User: The site on transcription elongation factor GreAB from Bacteroidota poses a mixed chemical problem. Greasy and aromatic side chains lie close to lysines and acids, so a binder has to bury nonpolar surface without leaving charges unpaired. Take these two chains as the starting point.
Target: MKPVISNSDYTTLKSLIVNCPQHLKTKEIGQLMDELNKAEVVTDKKLGNDVIKINSLFEAEDMSSKKKWKLMLTLPGEANLKEQKISVFSPLGVALIGFKKGMTIQWALPGGMKKIRIVDVVNE
Starting binder, 66 residues: NNSGSYDIMSAVKFFEAQRRLRIILPKIKSKKERRRLIEAVGRYAREELGIPEKEVRAMKEEFYAQ

Co-folded model of the target and the binder:
């Protein structure tokens, strides 16, 4: 399953990855680059309102615990967990960008796979 | 079922703490202060986030090797 990414997000993310200092390049950033290379890239107008993109507010559910969180996907410099803002470079951000409401995504953790359901997406 | 070990947000917090540590440690020259921060993050992960000891140990070993 491949993500659907707007042309503007694609350009922004590629630039951020290229300019990322070496000591901050994690395996998650490598995974994001791989996902971008596979992505369906569409114009901003064609991206569905139910797709997670930079600055989306979304609700995610941990399928095992059934706990839900409302989070905002942001640029790395804007991340702040006290404000429920996660970086697009975080492991969860990389797993969810470009996917839409109703999808269940698997997230690999050292302790095992987690299943995350995208409950809602709000784009303004 | 291992659903009770830790949830998604605990995992997110653990990765965020590690990211902050990667930014801060190169700026700290004191070996004692570097150890203090690494151990504090380890305690936070174990005690507040519920991260298994094996994973916390692996994280600490990675940072001590730098």
């Amino acid at each position: 399953m491949k993500p659907v990414i707007s042309n503007s997000d694609y350009t922004t993310l590629k630039s951020l990855i290229v300019n990322c200092p070496q000591h901050l390049k994690t395996k998650e950033i490598g995974q994001l680059m791989d996902e971008l290379n596979k992505a369906e890239v569409v114009t901003d107008k064609k991206l569905g309102n139910d797709v997670i993109k930079i600055n989306s507010l979304f609700e995610a559910e941990d399928m095992s615990s059934k706990k839900k969180w409302k989070l905002m996907l942001t640029l790395p410099g804007e991340a702040n967990l006290k404000e429920q803002k996660i970086s697009v470079f975080s492991p969860l951000g990389v797993a969810l960008i470009g996917f839409k409401k109703g999808m269940t995504i698997q997230w690999a953790l050292p302790g095992g796979m987690k299943k995350i359901r995208i409950v809602d997406v709000v784009n303004e | 079922n291992n659903s009770g070990s830790y949830d998604i947000m605990s995992a997110v917090k653990f990765f965020e703490a590690q990211r902050r540590l990667r930014i801060i440690l190169p700026k700290i020259k004191s070996k004692k202060e570097r150890r203090r921060l690494i151990e504090a993050v380890g305690r936070y992960a174990r005690e507040e986030l519920g991260i298994p000891e094996k994973e916390v140990r692996a994280m600490k070993e990675e940072f001590y090797a730098q």
How does the starting binder meet that surface?

Expert: Everything here is computed: the structures are models, and the outcomes are predictions taken from a model's own scoring of the interface, with nothing measured. In the model, the binder's first long helix does most of the work. Binder I8 touches target D62, W69, W107 and I116, M9 touches W69 and L71, V12 reaches L81, L92 and W107, and F15 meets P91, W107 and L109. Just before the helix, binder D7 forms a salt bridge with target K67 and Y6 rests on L109. Far along the chain, binder E55 sits by P110 and G111.

User: Start near the end of that first helix, where binder R22 lies against target T26. Would the R22->H variant bind the target weaker than the working design, or stronger?

Expert: Probably neither; the two are predicted to be roughly equal. R22 has only a modest contact with target T26, and H22 keeps no steady contact at all. The likely reading is that this contact contributes little here. The change is not carried forward.

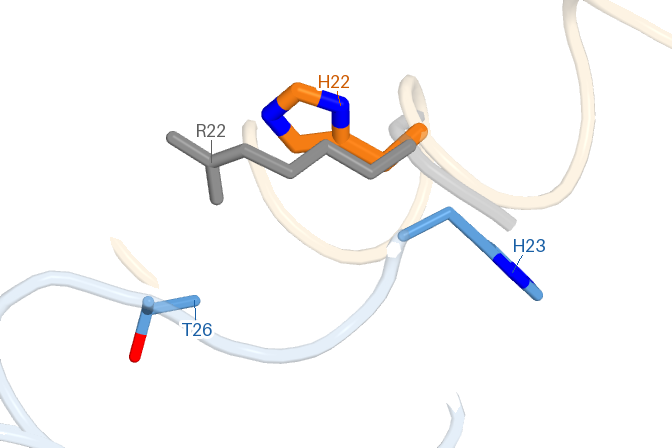
Close-up of R22->H near target H23 and T26, with the old side chain gray, the new one orange and the target's residues blue. Here and below, any dashes link polar atoms that lie close in one sampled model; a bond that most other predictions lack is treated as absent in the text.

User: Now a double change at the start of the helix: D7->W and I8->R together. Is the pair tolerated without loss of affinity?

Expert: No, a loss of affinity is predicted. In the working design, D7 pairs with target K67 and lies on W69, while I8 fills a nonpolar patch around W69, W107 and I116, beside D62. With both changed, the model finds no placement it trusts for either new side chain. The pair removes an acid facing a lysine and puts a charge where a greasy residue sat, which may be the trouble, but this design can't say which change matters more. The working design stays as it was.

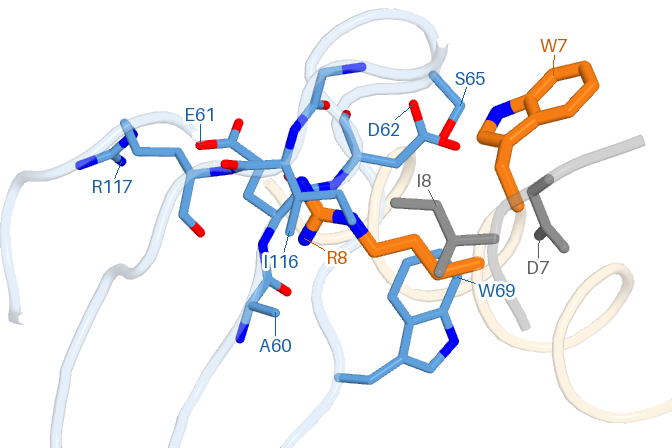
Close-up of D7->W and I8->R, laid onto the earlier design's pose, with target residues including D62, W69 and I116.

User: One turn further along the helix, V12 sits against target L81, L92 and W107. Thinking about V12->Y for the binder. Worth it?

Expert: Not for binding; no change is expected. Y12 still touches L81 and L92, gives up W107, and adds I86, S90 and a hydrogen bond from its side chain to the backbone of S87. Those gains and losses plausibly cancel, since tyrosine offers both an aromatic face and a polar group. V12 stays in the working design.

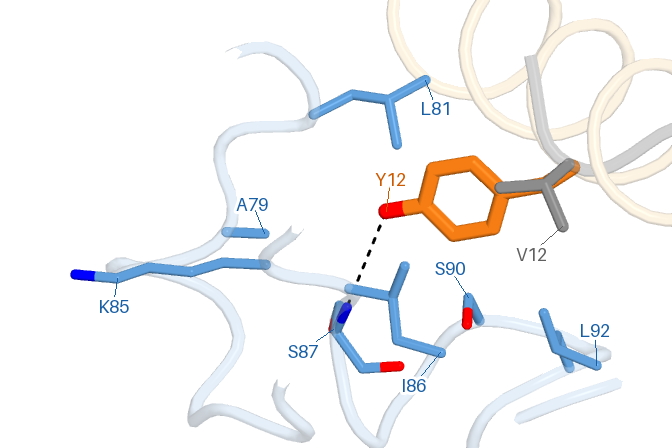
Close-up of V12->Y beside target L81, I86, S87, S90 and L92.

User: Next, two aromatic swaps: Y6->W in the loop before the helix and F15->W within it. Does this variant outperform the working design at binding?

Expert: Yes, it is predicted to outperform. Y6 rests on target L109 and F15 on P91, W107 and L109. Afterwards W6 lies on P110 and G111, while W15 reaches S87, F89, S90 and P91 and hydrogen-bonds to E28. Tryptophan is larger than either original residue and can also hydrogen-bond, which may suit this mixed surface. The changes came together, so neither earns the credit alone. Both are carried forward.

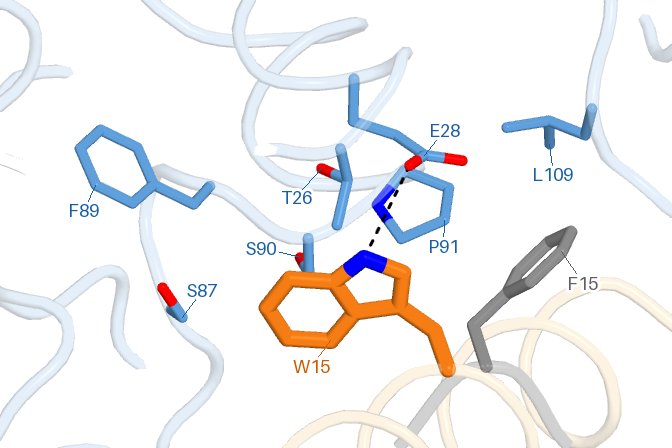
Close-up of F15->W with target E28, S87, F89, S90 and P91.

User: With W6 and W15 in place, consider I8->V and R22->F together. Does the pair improve binding to the target?

Expert: No, it is predicted to make binding worse. I8 now touches target D62, W69, L92, L109, K114 and I116, while R22 lies only loosely near H23, L24 and T26. The model can't place V8 or F22 with confidence. Valine is smaller than isoleucine and may fill the pocket less well, but the change at R22 could equally be to blame. Neither is kept.

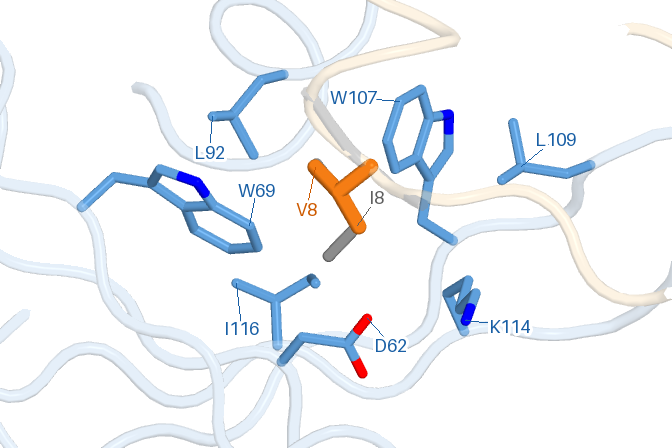
Close-up of I8->V among target D62, W69, L92, L109, K114 and I116.

User: What about the second helix? E33 has no lasting contact with the target. Would you keep the E33->I variant or drop it?

Expert: Either way; binding isn't predicted to shift. I33 doesn't meet the target any more than E33 does. W6 gains a hydrogen bond from its backbone to K114 and R22 touches T26, yet the prediction stays level. A position this far from the target probably has little direct say in binding. The working design keeps E33.

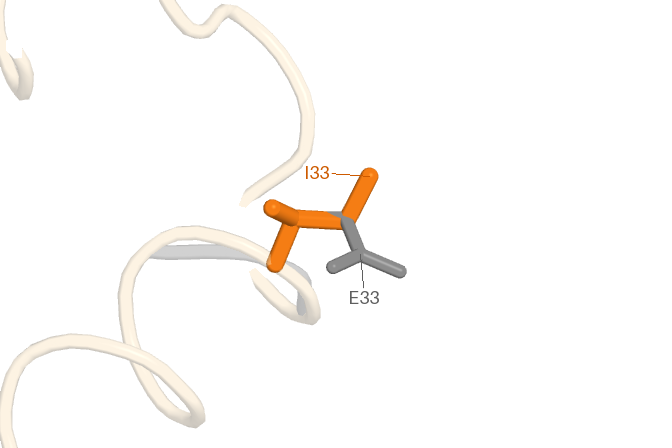
Close-up of E33->I, with the old binder laid onto the new pose and no target residue near enough to be drawn.

User: Back to I8, this time changed alone. Would the I8->N variant bind the target weaker than the working design, or stronger?

Expert: Weaker, most likely, and by a large margin. I8 sits among target W69, L92, L109 and I116, with D62 and K114 at its side. N8 gets no reliable placement in the model. Asparagine is polar, so it probably pays a cost for being buried among greasy neighbours and returns little nonpolar contact. I8 stays.

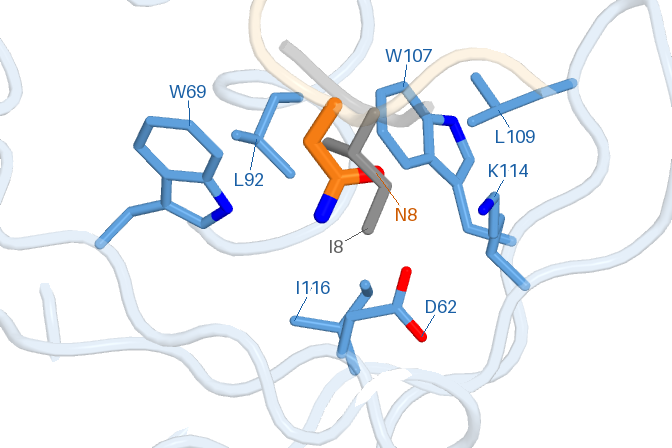
Close-up of I8->N facing target D62, W69, L92, L109, K114 and I116.

User: Now a loop far from the first helix in sequence, where I51 makes no steady contact with the target. Is I51->F tolerated without loss of affinity?

Expert: Yes, and affinity is even predicted to improve, by a wide margin. F51 settles on target P110 and G111, which I51 didn't hold. W6 moves as well, leaving P110 for L109, G112 and K114, while K13 loses its touch on L81. The larger aromatic ring probably helps by covering the proline and glycine. F51 joins W6 and W15 in the working design.

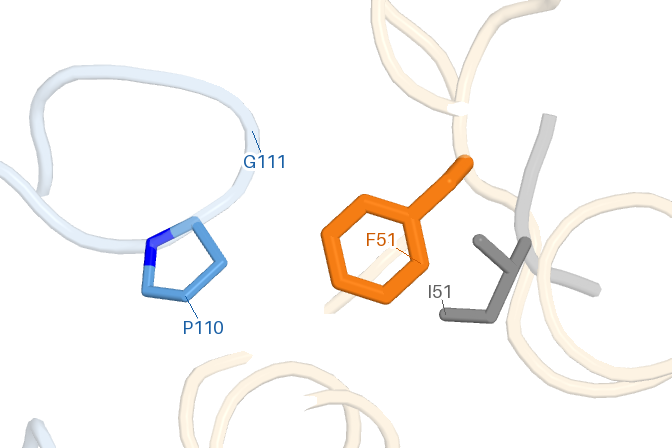
Close-up of I51->F against target P110 and G111.

User: K13, on the first helix, only grazes target L81. Thinking about K13->I for the binder. Worth it?

Expert: Not for binding; no change is expected. I13 grazes L81 just as lightly as K13 does. A greasy side chain would be a natural partner for leucine, but with so slight a contact there is probably little to gain. K13 remains.

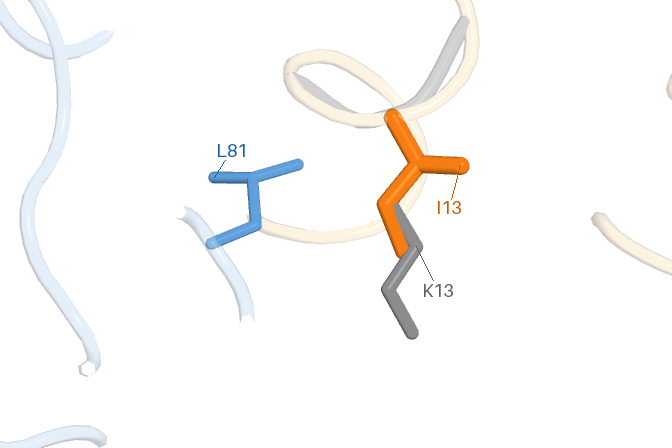
Close-up of K13->I beside target L81.

User: Consider D7->R together with W15->Q. Does this variant outperform the working design at binding?

Expert: No, it is predicted to underperform badly. D7 has its salt bridge with target K67, and W15 lies against E28, F89, S90 and P91. The model places neither R7 nor Q15 with confidence. Arginine would set a positive charge near a lysine, and glutamine gives up an aromatic surface, so either could hurt; the pair doesn't separate them. Both original residues stay.

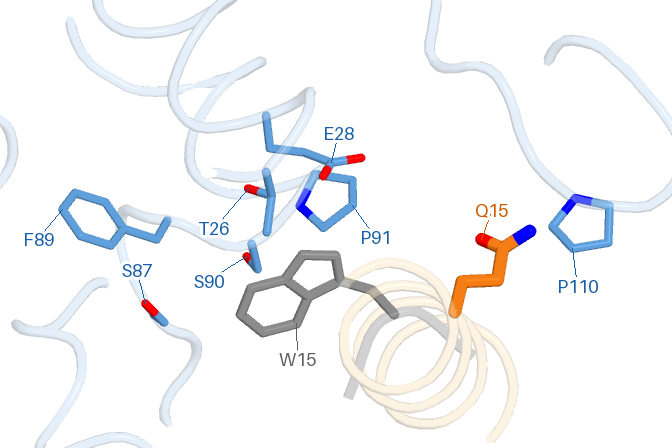
Close-up of W15->Q near target E28, S87, F89, S90 and P91.

User: I8 again, but with a residue of similar size and greasiness. Does I8->L improve binding to the target?

Expert: No, it's predicted to be roughly neutral. L8 keeps target D62, W69, L92, K114 and I116, and loses only L109. Binder A11 loses L109 too. Leucine is as nonpolar as isoleucine, which probably explains why it is accepted where asparagine is not. The working design keeps I8.

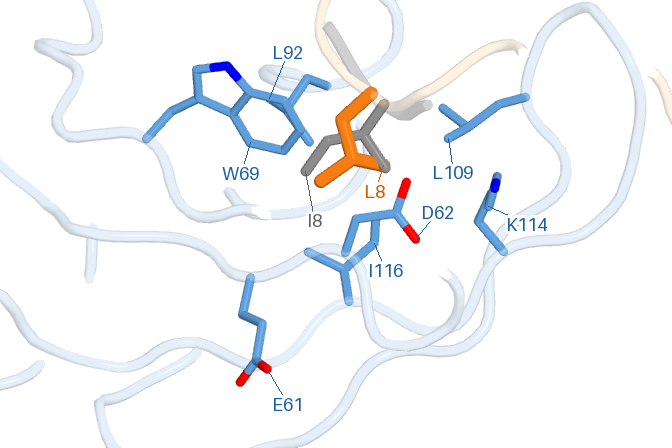
Close-up of I8->L with target D62, W69, L92, L109, K114 and I116.

User: A11 is a small residue against target L109, and E55 lies by G111. Would you keep the variant with A11->Y and E55->H, or drop it?

Expert: Drop it; binding is predicted to suffer heavily. Y11 actually touches more of the target, meeting P91, W107, L109 and P110, and H55 reaches P110, including a side-chain hydrogen bond to its backbone. Meanwhile W6 loses G112, I8 loses L109 and F51 loses P110. The bulk of tyrosine may push neighbours out of place, though the change at E55 can't be ruled out as a cause. Neither is carried forward.

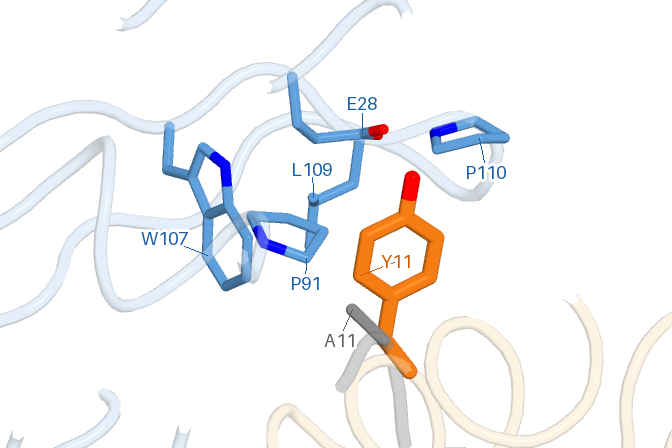
Close-up of A11->Y among target P91, W107, L109 and P110.

User: So far D7 has changed only alongside another residue. Would the D7->F variant, on its own, bind the target weaker than the working design, or stronger?

Expert: Weaker, most likely, and by a large margin. D7's salt bridge with target K67 and its contact with W69 both disappear. F7 turns up on L109 and P110 instead, and the whole binder settles differently, with W6 losing L109, G111 and G112. Binder S5 now touches K67 and W69, but a neutral serine can't replace the acid's charge, which is probably part of the loss. D7 stays.

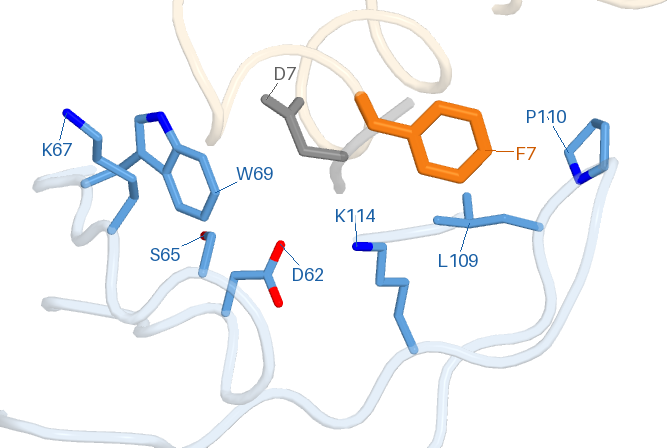
Close-up of D7->F with target K67, W69, L109 and P110.

User: M9 lies on target W69 and L71. Is M9->L tolerated without loss of affinity?

Expert: No, a loss of affinity is predicted. L9 still touches W69 but no longer reaches L71. Both residues are nonpolar, so the likelier difference is reach: methionine's side chain is longer and more flexible. M9 is kept.

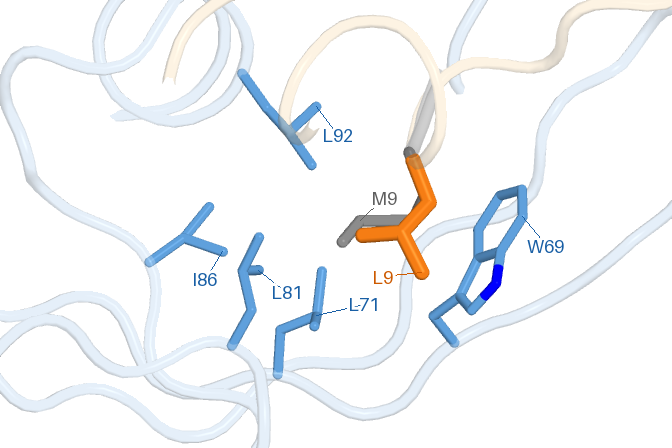
Close-up of M9->L beside target W69 and L71.

User: F14 has only a faint contact with target P110. Thinking about F14->E for the binder. Worth it?

Expert: Not for binding; no change is expected. E14 has no steady contact with the target, so all that goes is a touch that was marginal already. Even a switch from greasy to charged seems to matter little here, presumably because the side chain isn't buried against the target. F14 stays.

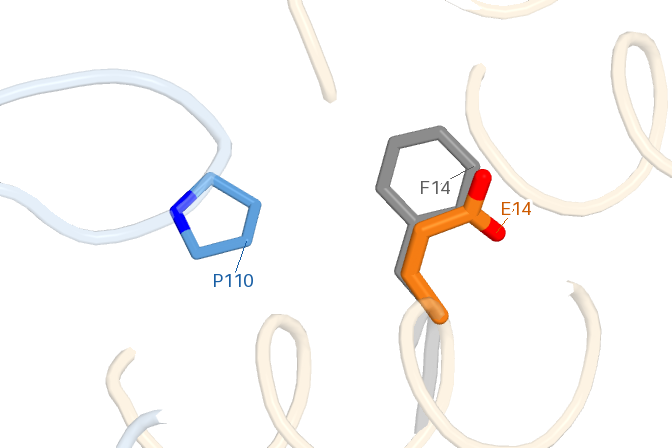
Close-up of F14->E near target P110.

User: Return to A11, now changed alone. Does the A11->E variant outperform the working design at binding?

Expert: No, it is predicted to underperform by a large margin. E11 still touches target L109, yet W6 and I8 both lose that same leucine, and F51 loses P110. E55 picks up P110, which doesn't make up for it. Glutamate is larger than alanine and charged, and either trait could disturb a tight, greasy spot. A11 remains.

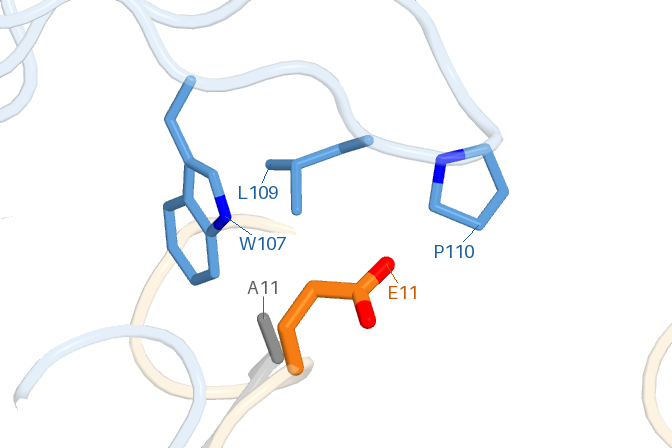
Close-up of A11->E with target W107, L109 and P110.

User: K13 once more, this time with its charge reversed. Does K13->E improve binding to the target?

Expert: No, it's predicted to be roughly neutral. E13 grazes L81 as K13 does. Lysine, isoleucine and glutamate all come out level here, which suggests that the position is too lightly engaged for its chemistry to count. K13 is kept.

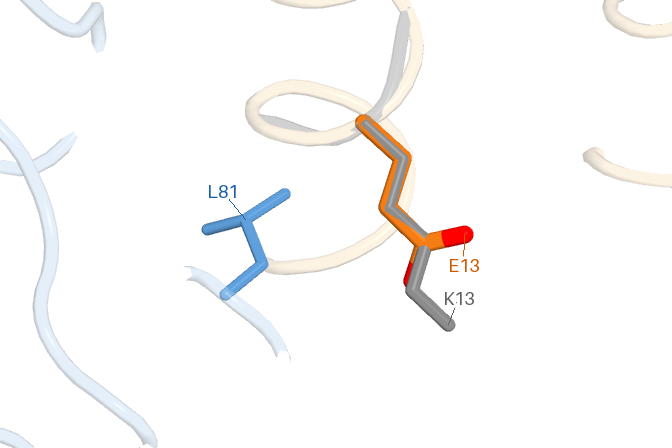
Close-up of K13->E beside target L81.

User: F51 covers target P110 and G111. Would you keep an F51->W variant or drop it?

Expert: Drop it; binding is predicted to suffer. W51 still rests on P110 and G111, and the one listed loss is E55's contact with G111. Tryptophan's extra size may crowd this corner, but the contacts explain the drop only in part. F51 stays.

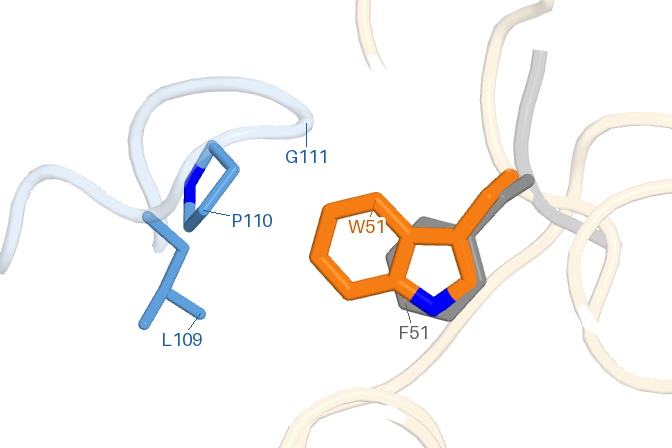
Close-up of F51->W against target L109, P110 and G111.

User: Last on the first helix, R19 has no steady contact with the target. Would the R19->M variant bind the target weaker than the working design, or stronger?

Expert: Stronger, most likely. M19 lies on target L24, a nonpolar match that R19 didn't make. Nearby, R22 gains a hydrogen bond from its side chain to the backbone of H23. The new greasy contact is a reasonable explanation for the gain. M19 is carried forward.

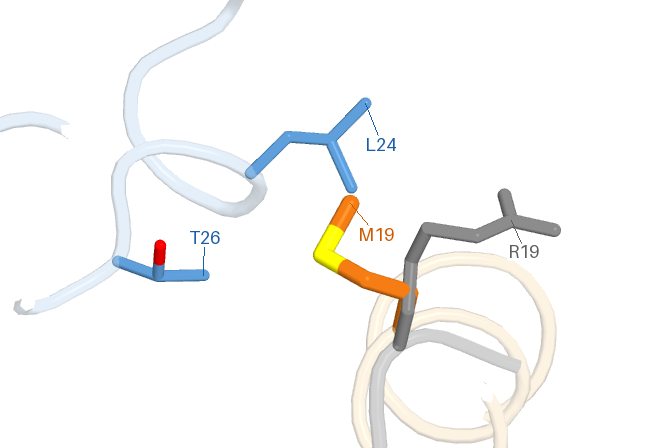
Close-up of R19->M near target L24 and T26.

User: Where does that leave the working design?

Expert: It is now the best design overall, predicted to bind far better than the starting one. It carries four changes: Y6->W, F15->W, R19->M and I51->F.
Final binder: NNSGSWDIMSAVKFWEAQMRLRIILPKIKSKKERRRLIEAVGRYAREELGFPEKEVRAMKEEFYAQ

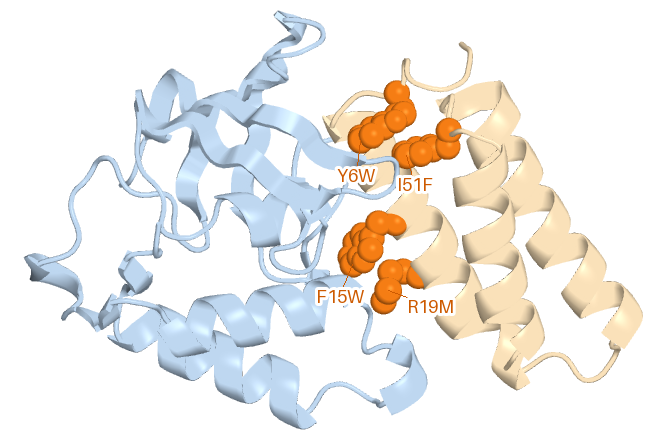
The whole final complex, target pale blue and binder pale orange, with the side chains that differ from the start as orange spheres.

User: What does this target want from a binder, then?

Expert: The predictions favor a greasy first helix with an acid just before it. At position 8, facing target W69, L92 and I116, they favor isoleucine or leucine; asparagine is strongly disfavored. Valine and arginine there appeared only in losing pairs, so they remain unsettled. Position 9 favors methionine, which spans W69 and L71, over leucine. Position 7 favors aspartate, opposite K67: phenylalanine alone costs a great deal, and tryptophan and arginine also lost, though in company.

Position 11 favors small alanine beside L109. Glutamate is costly there, and tyrosine fell in a pair. Position 12 accepts valine or tyrosine. Tryptophans at 6 and 15 are favored as a pair, with their separate shares unknown. Phenylalanine at 51 suits P110 and G111 better than isoleucine or tryptophan does, and methionine at 19 gains L24.

Positions 13, 14 and 33 tolerated the changes tried, so they are poor places to look for affinity. Histidine at 22 was also neutral, but that was before M19 arrived and R22 bonded to H23, so it would need a fresh look. Above all, the predictions warn against putting polar groups into the greasy centre, giving up the acid that faces K67, or crowding the small residue at 11.